Researcher: A loop tyrosine of lactoylglutathione lyase, our target, lies against both of the first two helices of a 92-residue minibinder.

The target sequence is MKNRVTGLGGFFFKTKNPKALKEWYKNHLGLPTDDYGCTFWWKDKRGSSCSTQWSPLKENTEYFQPSDKQFMMNFRVENLTELLKTLKKEGVTIIGKVEEYEYGKFGWIMDLEGNKIELWEPVDKAFL

The starting binder is GARRRLYYRYLRASLHAPRLFARFEKGSPDEISLRRAMRDLDRLSRRFLTEGAAAVDEIEAVVRENADLLRSASPSFARFMEALIEEMRAVA

The two are predicted to dock like this:
Amino acid sequence: MKNRVTGLGGFFFKTKNPKALKEWYKNHLGLPTDDYGCTFWWKDKRGSSCSTQWSPLKENTEYFQPSDKQFMMNFRVENLTELLKTLKKEGVTIIGKVEEYEYGKFGWIMDLEGNKIELWEPVDKAFL
Amino acid sequence: GARRRLYYRYLRASLHAPRLFARFEKGSPDEISLRRAMRDLDRLSRRFLTEGAAAVDEIEAVVRENADLLRSASPSFARFMEALIEEMRAVA
């Protein structure tokens, strides 16, 4: 059985003051933060450039709905449409519809504890 | 509602903005201008929830003022913003 997830694509979390928190992480942990958080670049086993996004969001964000949790993870996947079809057959709750952009396809599911999960099929060529 | 759905579509696109900035040299005029445009679009897209058409007018102005820069950064993102503006106006 092959892994369905190929890597961590993002970690988004609620915070009272995103600007102040990003400054704290920059000053004390050296994160190269900008207005949108921090992008960690890495290489997969094939040598392809991949990224993981770390983003503090305001507490009143509705982006995690319908989850009431303080965070949302994003996982990179190779074939989002096929994965969602499989997950639906396995009884996993699918939230909304697949959304497609130049930089990838996005889908959302709910885990057994009510965490919303963002699934991302990246398109690295969008930046070449 | 409809405004909230469109705001969320913007939010999802904007979470990947750092990948757009990577096209330009850090600190270059184009990179600085793109960061400013994205900050404005973030603020204005949230204002759309409460102000409707007035915010859409300002969003369109930012996109128009930065059209070549946005297309250079990502033709697909530029087209996404054009389409989003049309949908926002329709539900404003």

How do they fit together?

Modeller: Every structure and effect on binding here is computed, not measured. That tyrosine, the target's Tyr36, meets binder residues Pro18, Phe21, Met38 and Asp42. Helix 1 also runs across the target's aromatic Tyr63, Tyr103, Phe106 and Trp120. Helix 2 forms salt bridges with target Asp34 and Asp35, and the start of helix 4 meets target Glu102.

Researcher: Is P75Y, at the start of helix 4, predicted to be the better binder?

Modeller: No, it is predicted to be worse. Pro75 only grazes target Glu102, and with tyrosine the binder cannot be placed reliably. Proline often suits a helix's first turn, so its value may be structural.

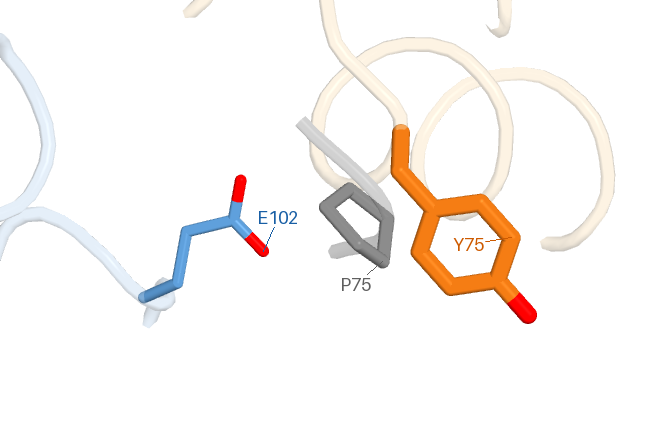
P75Y beside target Glu102, with the old side chain gray, the new one orange and target residues blue. Here and below, any dashes link polar atoms that lie close in one sampled model; only those that persist from model to model count as bonds in the text.

Researcher: Would swapping in H16I, on helix 1, improve our hit?

Modeller: No, the predicted change is lateral. His16 rests against target Tyr103 and Phe106. Isoleucine keeps only Tyr103, and binder Ala13 loses its backbone hydrogen bond to that tyrosine. Those losses seem affordable, but with no gain, histidine stays.

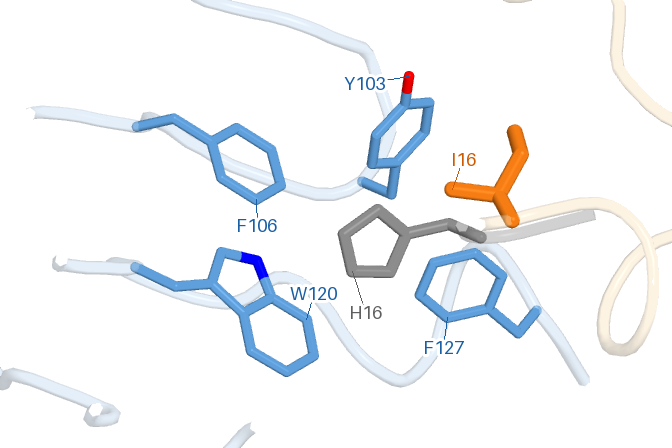
H16I with target Tyr103, Phe106, Trp120 and Phe127.

Researcher: If L15D were built, would it beat the starting design?

Modeller: Probably not; it is expected to fall short. Leu15, on helix 1, lies against target Tyr63, while the aspartate candidate has no dependable binding arrangement. Putting a charge against an aromatic surface is the likely cost.

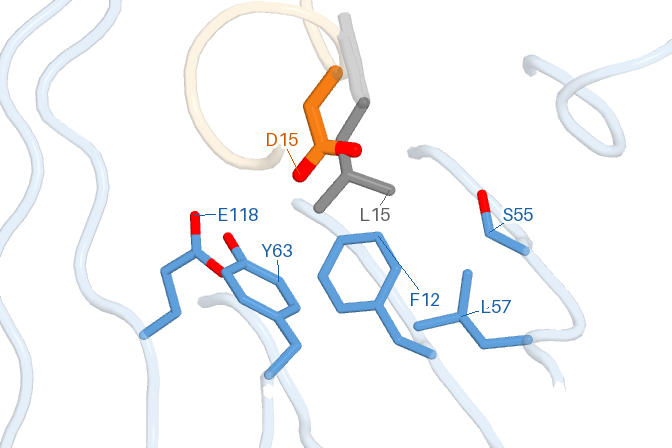
L15D laid onto the earlier design's pose, with target Phe12, Ser55, Leu57, Tyr63 and Glu118.

Researcher: Does D42M, on helix 2, favour or disfavour binding?

Modeller: It does neither in the prediction. Asp42 touches and hydrogen-bonds to target Tyr36. Methionine keeps the contact without the bond, while binder Arg19 and Leu20 reach target Tyr103. The extra packing may offset the lost bond. Aspartate stays.

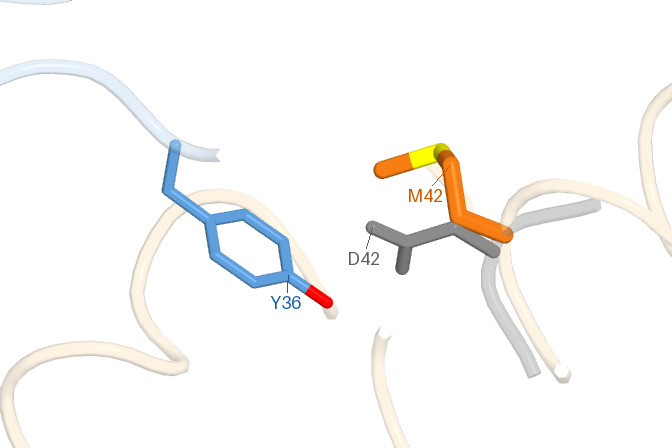
D42M beside target Tyr36.

Researcher: Is K26R, in the loop after helix 1, predicted to bind better?

Modeller: Yes, it is predicted better and becomes the working design. Neither side chain holds a steady target contact, but the binder shifts. Its Pro18 gains target Gln53, and its Arg19 and Leu20 gain Tyr103. Meanwhile its Ala13 loses the bond to Tyr103, and its Met38 and Ser76 lose packing against Tyr36 and Glu102, respectively. The benefit seems indirect.

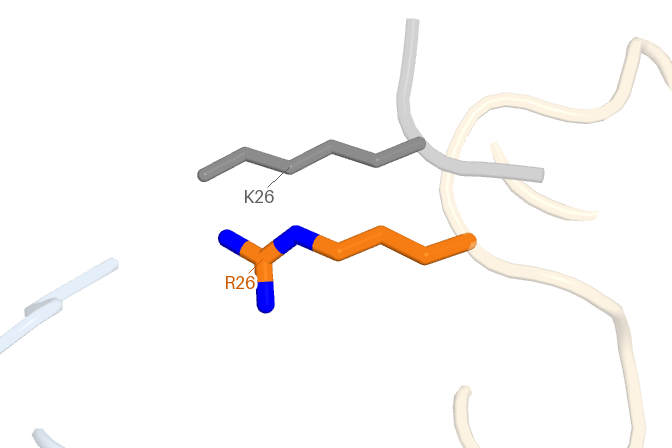
K26R, with no target residue close enough to be drawn.

Researcher: Would trading the working design for H16R/R19A/A22H, all on helix 1, be an improvement?

Modeller: No, a predicted setback. His16 sits among target Tyr101, Tyr103 and Phe106, whereas arginine only brushes other residues. Arg19 hydrogen-bonds to the backbone of target Gly9 and lies against Tyr103 and Trp120, whereas alanine reaches only Phe127. Position 22 touches target Trp41 either way, and the binder shifts. Lost aromatic packing is a plausible cause, but no single replacement can be blamed.

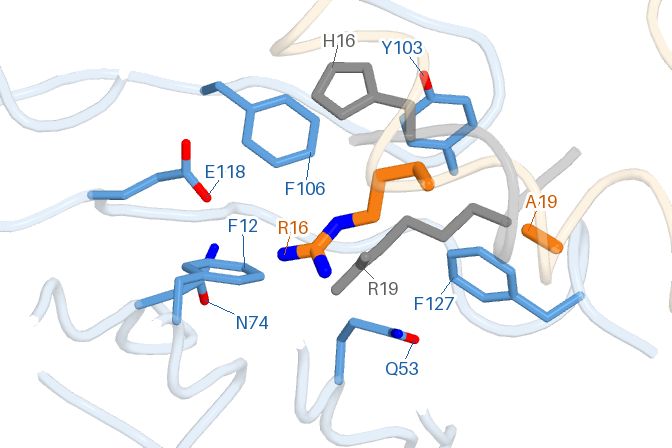
H16R/R19A with target Phe12, Gln53, Asn74, Tyr103, Phe106, Glu118 and Phe127.

Researcher: Would a candidate carrying R35M on helix 2 outdo the working design?

Modeller: Probably not; its modelled binding is weaker. Arg35 forms a salt bridge with target Asp34. Methionine leans on Asp35 instead, and binder Arg19 loses its bond to target Gly9. This acidic loop probably prefers a positive partner.

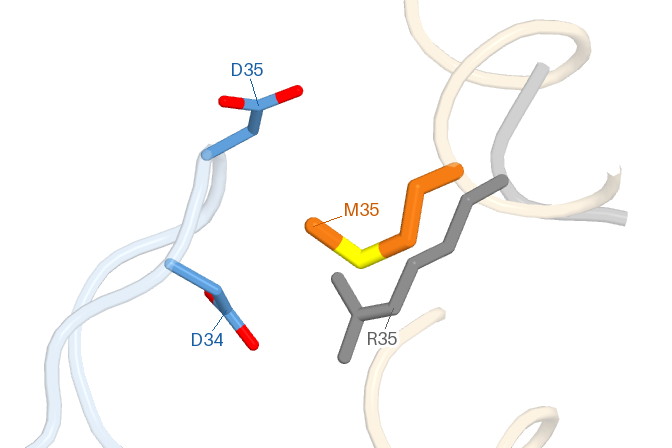
R35M with target Asp34 and Asp35.

Researcher: How does E25Y, in the loop after helix 1, affect binding?

Modeller: It strongly disfavours predicted binding. Glu25 rests on target Phe127, but the tyrosine candidate has no trustworthy placement, so there are no new contacts to explain so large a drop.

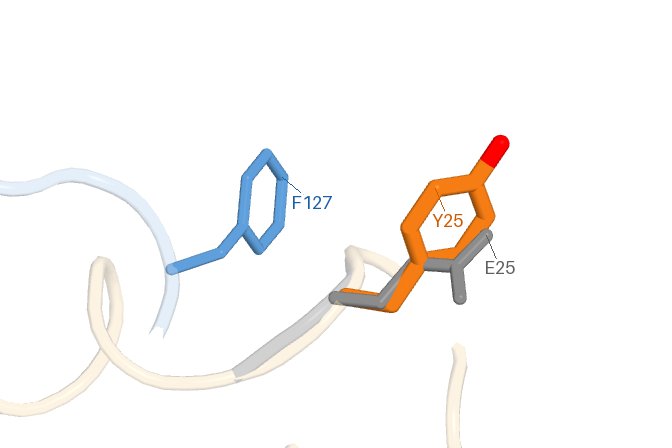
E25Y laid onto the earlier design's pose, beside target Phe127.

Researcher: Back on helix 4, is P75Q predicted to be the better binder?

Modeller: No, predicted worse. In the working design Pro75 sits against target Glu102, and with glutamine the binding arrangement becomes uncertain. An aromatic and a polar replacement both fall short, suggesting that proline's rigid backbone matters here.

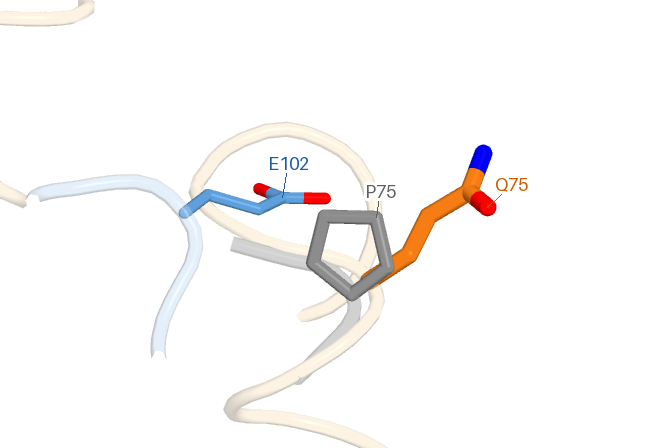
P75Q beside target Glu102.

Researcher: Would switching to R19Y, on helix 1, improve our hit?

Modeller: Yes, a predicted improvement. Tyrosine gives up arginine's bond to target Gly9, keeps Tyr103 and Trp120, and adds Phe106. Binder Tyr8 also gains a hydrogen bond to target Asn60. A ring probably fits this aromatic cluster better than a flexible, charged chain. The working design now carries R19Y/K26R.

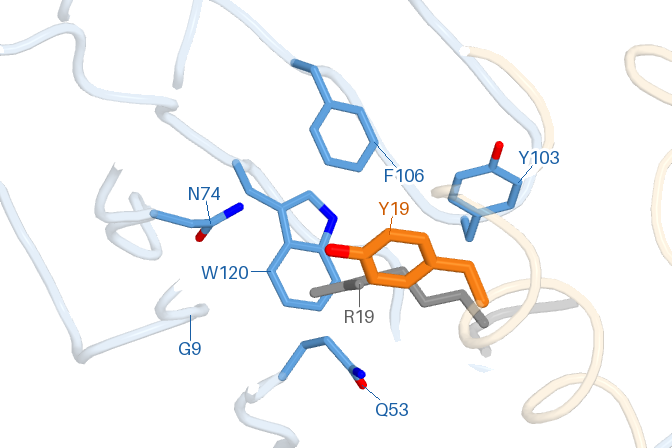
R19Y with target Gly9, Gln53, Asn74, Tyr103, Phe106 and Trp120.

Researcher: If F24K were built, would it beat that design?

Modeller: Probably not; they are predicted to be even. Phe24, just past helix 1, lies on target Leu128, while lysine merely skims Ala126 and Phe127. Binder Arg23 loses its packing and backbone hydrogen bond with Leu128, and binder Glu25 leaves Phe127. Holding the target's tail apparently adds little. The replacement is not kept.

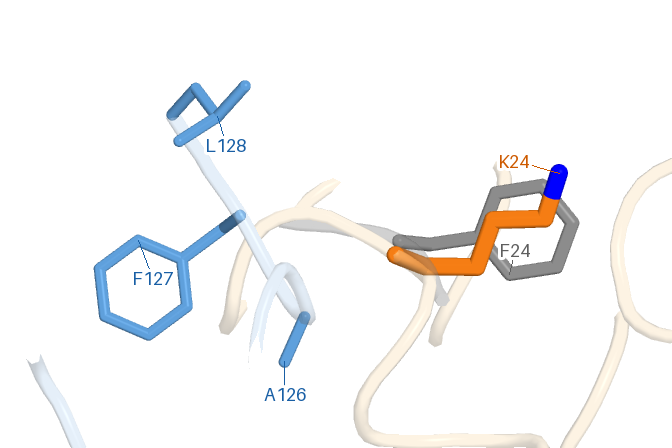
F24K with target Ala126, Phe127 and Leu128.

Researcher: Does L15M/A22L/R35N, spanning helices 1 and 2, favour or disfavour binding?

Modeller: It is predicted to disfavour binding heavily. Met15 keeps leucine's contacts with target Leu57 and Tyr63, and Leu22 adds target Trp120 to alanine's Trp41, but Asn35 loses the Asp34 salt bridge. Binder His16 gains a bond to target Tyr63, and binder Tyr19 reaches Gln53 and Asn74, while binder Tyr8 loses its Asn60 bond and Pro18 leaves target Tyr36. The missing salt bridge may contribute, as with R35M, but the effects cannot be separated.

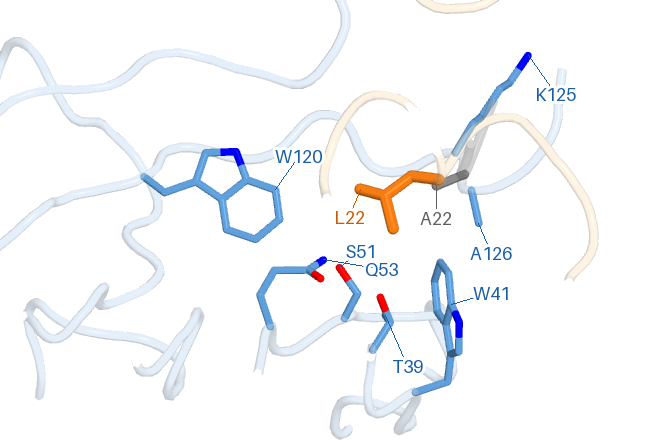
A22L with target Thr39, Trp41, Ser51, Gln53, Trp120, Lys125 and Ala126.

Researcher: Is S72F, on helix 3, predicted to bind better?

Modeller: No, predicted comparable, so serine stays. Ser72 hardly reaches target Leu128, and phenylalanine finds no lasting contact. Binder Arg23 and Phe24 both let go of Leu128, again with no evident cost.

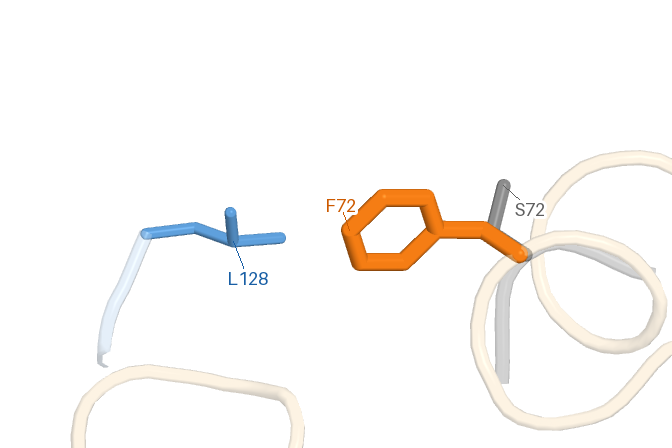
S72F beside target Leu128.

Researcher: Would adopting S14F, on helix 1, improve the working design?

Modeller: No, it is a large predicted setback. Serine lightly touches target Tyr36, and phenylalanine presses against it. Binder Ser76 gains target Tyr101, but Tyr8 loses its bond to target Asn60 and Arg23 releases target Leu128. The bulky ring may disturb how helix 1 sits.

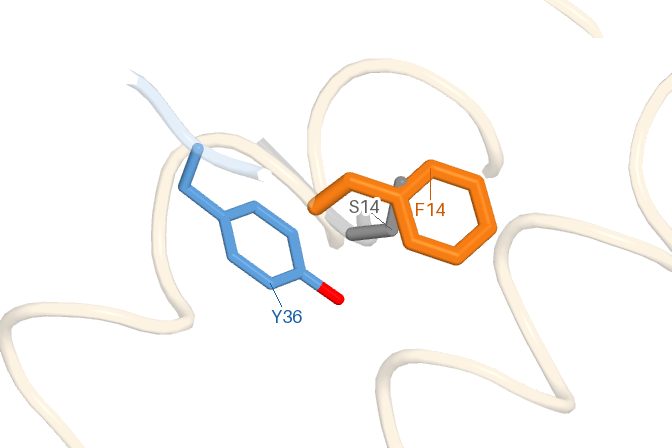
S14F beside target Tyr36.

Researcher: Assuming R23Q were built, at the end of helix 1, would it come out ahead?

Modeller: Probably not; it is expected to fall far short. Glutamine touches target Lys125 in place of arginine's packing and backbone bond with Leu128. Binder Phe24 also leaves Leu128, and binder Tyr8 loses its Asn60 bond. Other candidates shed Leu128 harmlessly, so the local contacts do not explain the size of this drop.

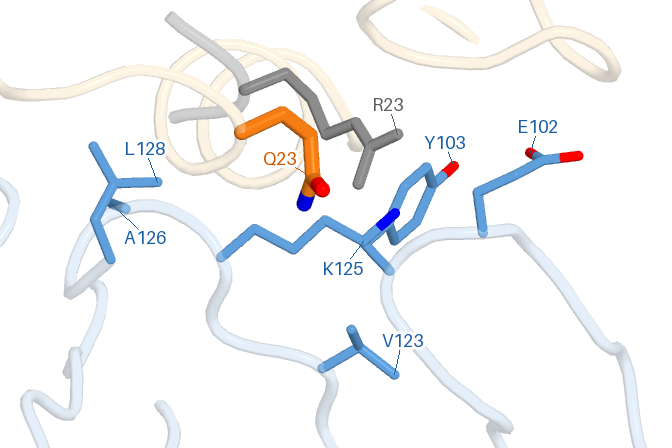
R23Q with target Glu102, Tyr103, Val123, Lys125, Ala126 and Leu128.

Researcher: What does L20F/F24L/E25R, in helix 1 and the following loop, do to binding?

Modeller: It favours predicted binding and is kept. Phe20 lies against target Tyr103, as leucine does. Leu24 and Arg25 give up their predecessors' contacts with target Leu128 and Phe127, and binder Arg23 also releases Leu128. Ring-to-ring packing at position 20 could help, but no candidate isolates it.

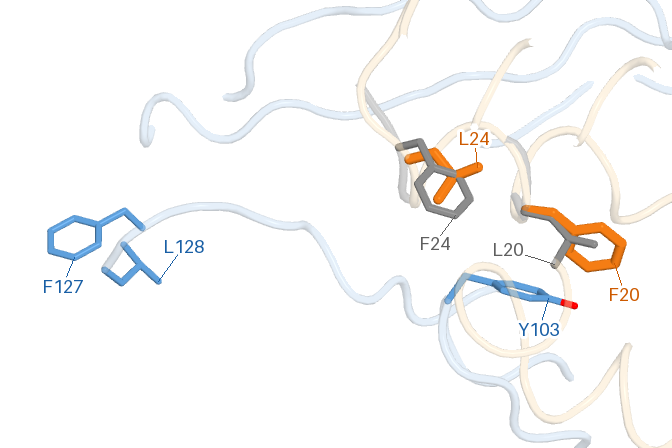
L20F/F24L with target Tyr103, Phe127 and Leu128.

Researcher: Which design is best overall?

Modeller: The one carrying R19Y/L20F/F24L/E25R/K26R. It is predicted to bind far better than the start, with a confidently modelled interface.

Its sequence is GARRRLYYRYLRASLHAPYFFARLRRGSPDEISLRRAMRDLDRLSRRFLTEGAAAVDEIEAVVRENADLLRSASPSFARFMEALIEEMRAVA

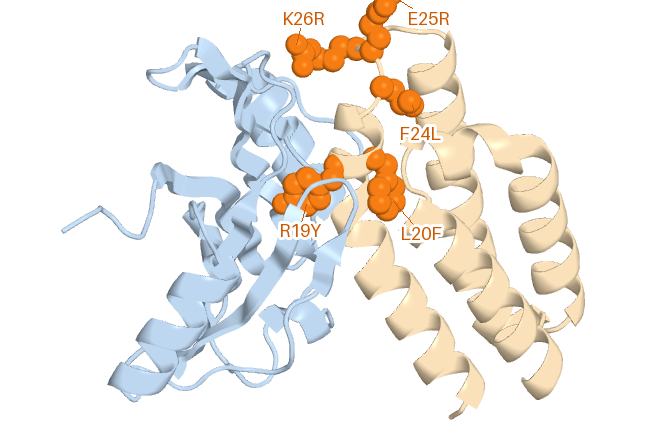
The whole final complex, with the target pale blue, the binder pale orange and side chains that differ from the start as orange spheres.

Researcher: What does this target want from a binder?

Modeller: The predictions favour a helix 1 that covers the target's aromatic surface with rings and nonpolar side chains. Binder Tyr19 against Tyr103, Phe106 and Trp120 is the clearest case, with Phe20 and His16 alongside, although isoleucine does about as well at 16. Position 15 suits leucine against target Leu57 and Tyr63. Around target Tyr36, the binder keeps Ala17, Pro18 and Phe21, and accepts aspartate or methionine at 42.

The acidic patches are matched by binder arginines: Arg35 with Asp34, Arg39 with Asp35 and Arg12 with Glu99, though only position 35 is probed. The predictions also favour Pro75 and Arg23, both finally against target Glu102, and Arg26, which ends up on target Trp41. Binder Tyr8's bond to Asn60 may be worth preserving, since it disappears in several large setbacks.

They argue against a negative charge at 15, a bulky ring at 14, tyrosine at 25, glutamine at 23, a neutral residue at 35 and replacing Pro75. Contacts with the target's Phe127 and Leu128 appear dispensable.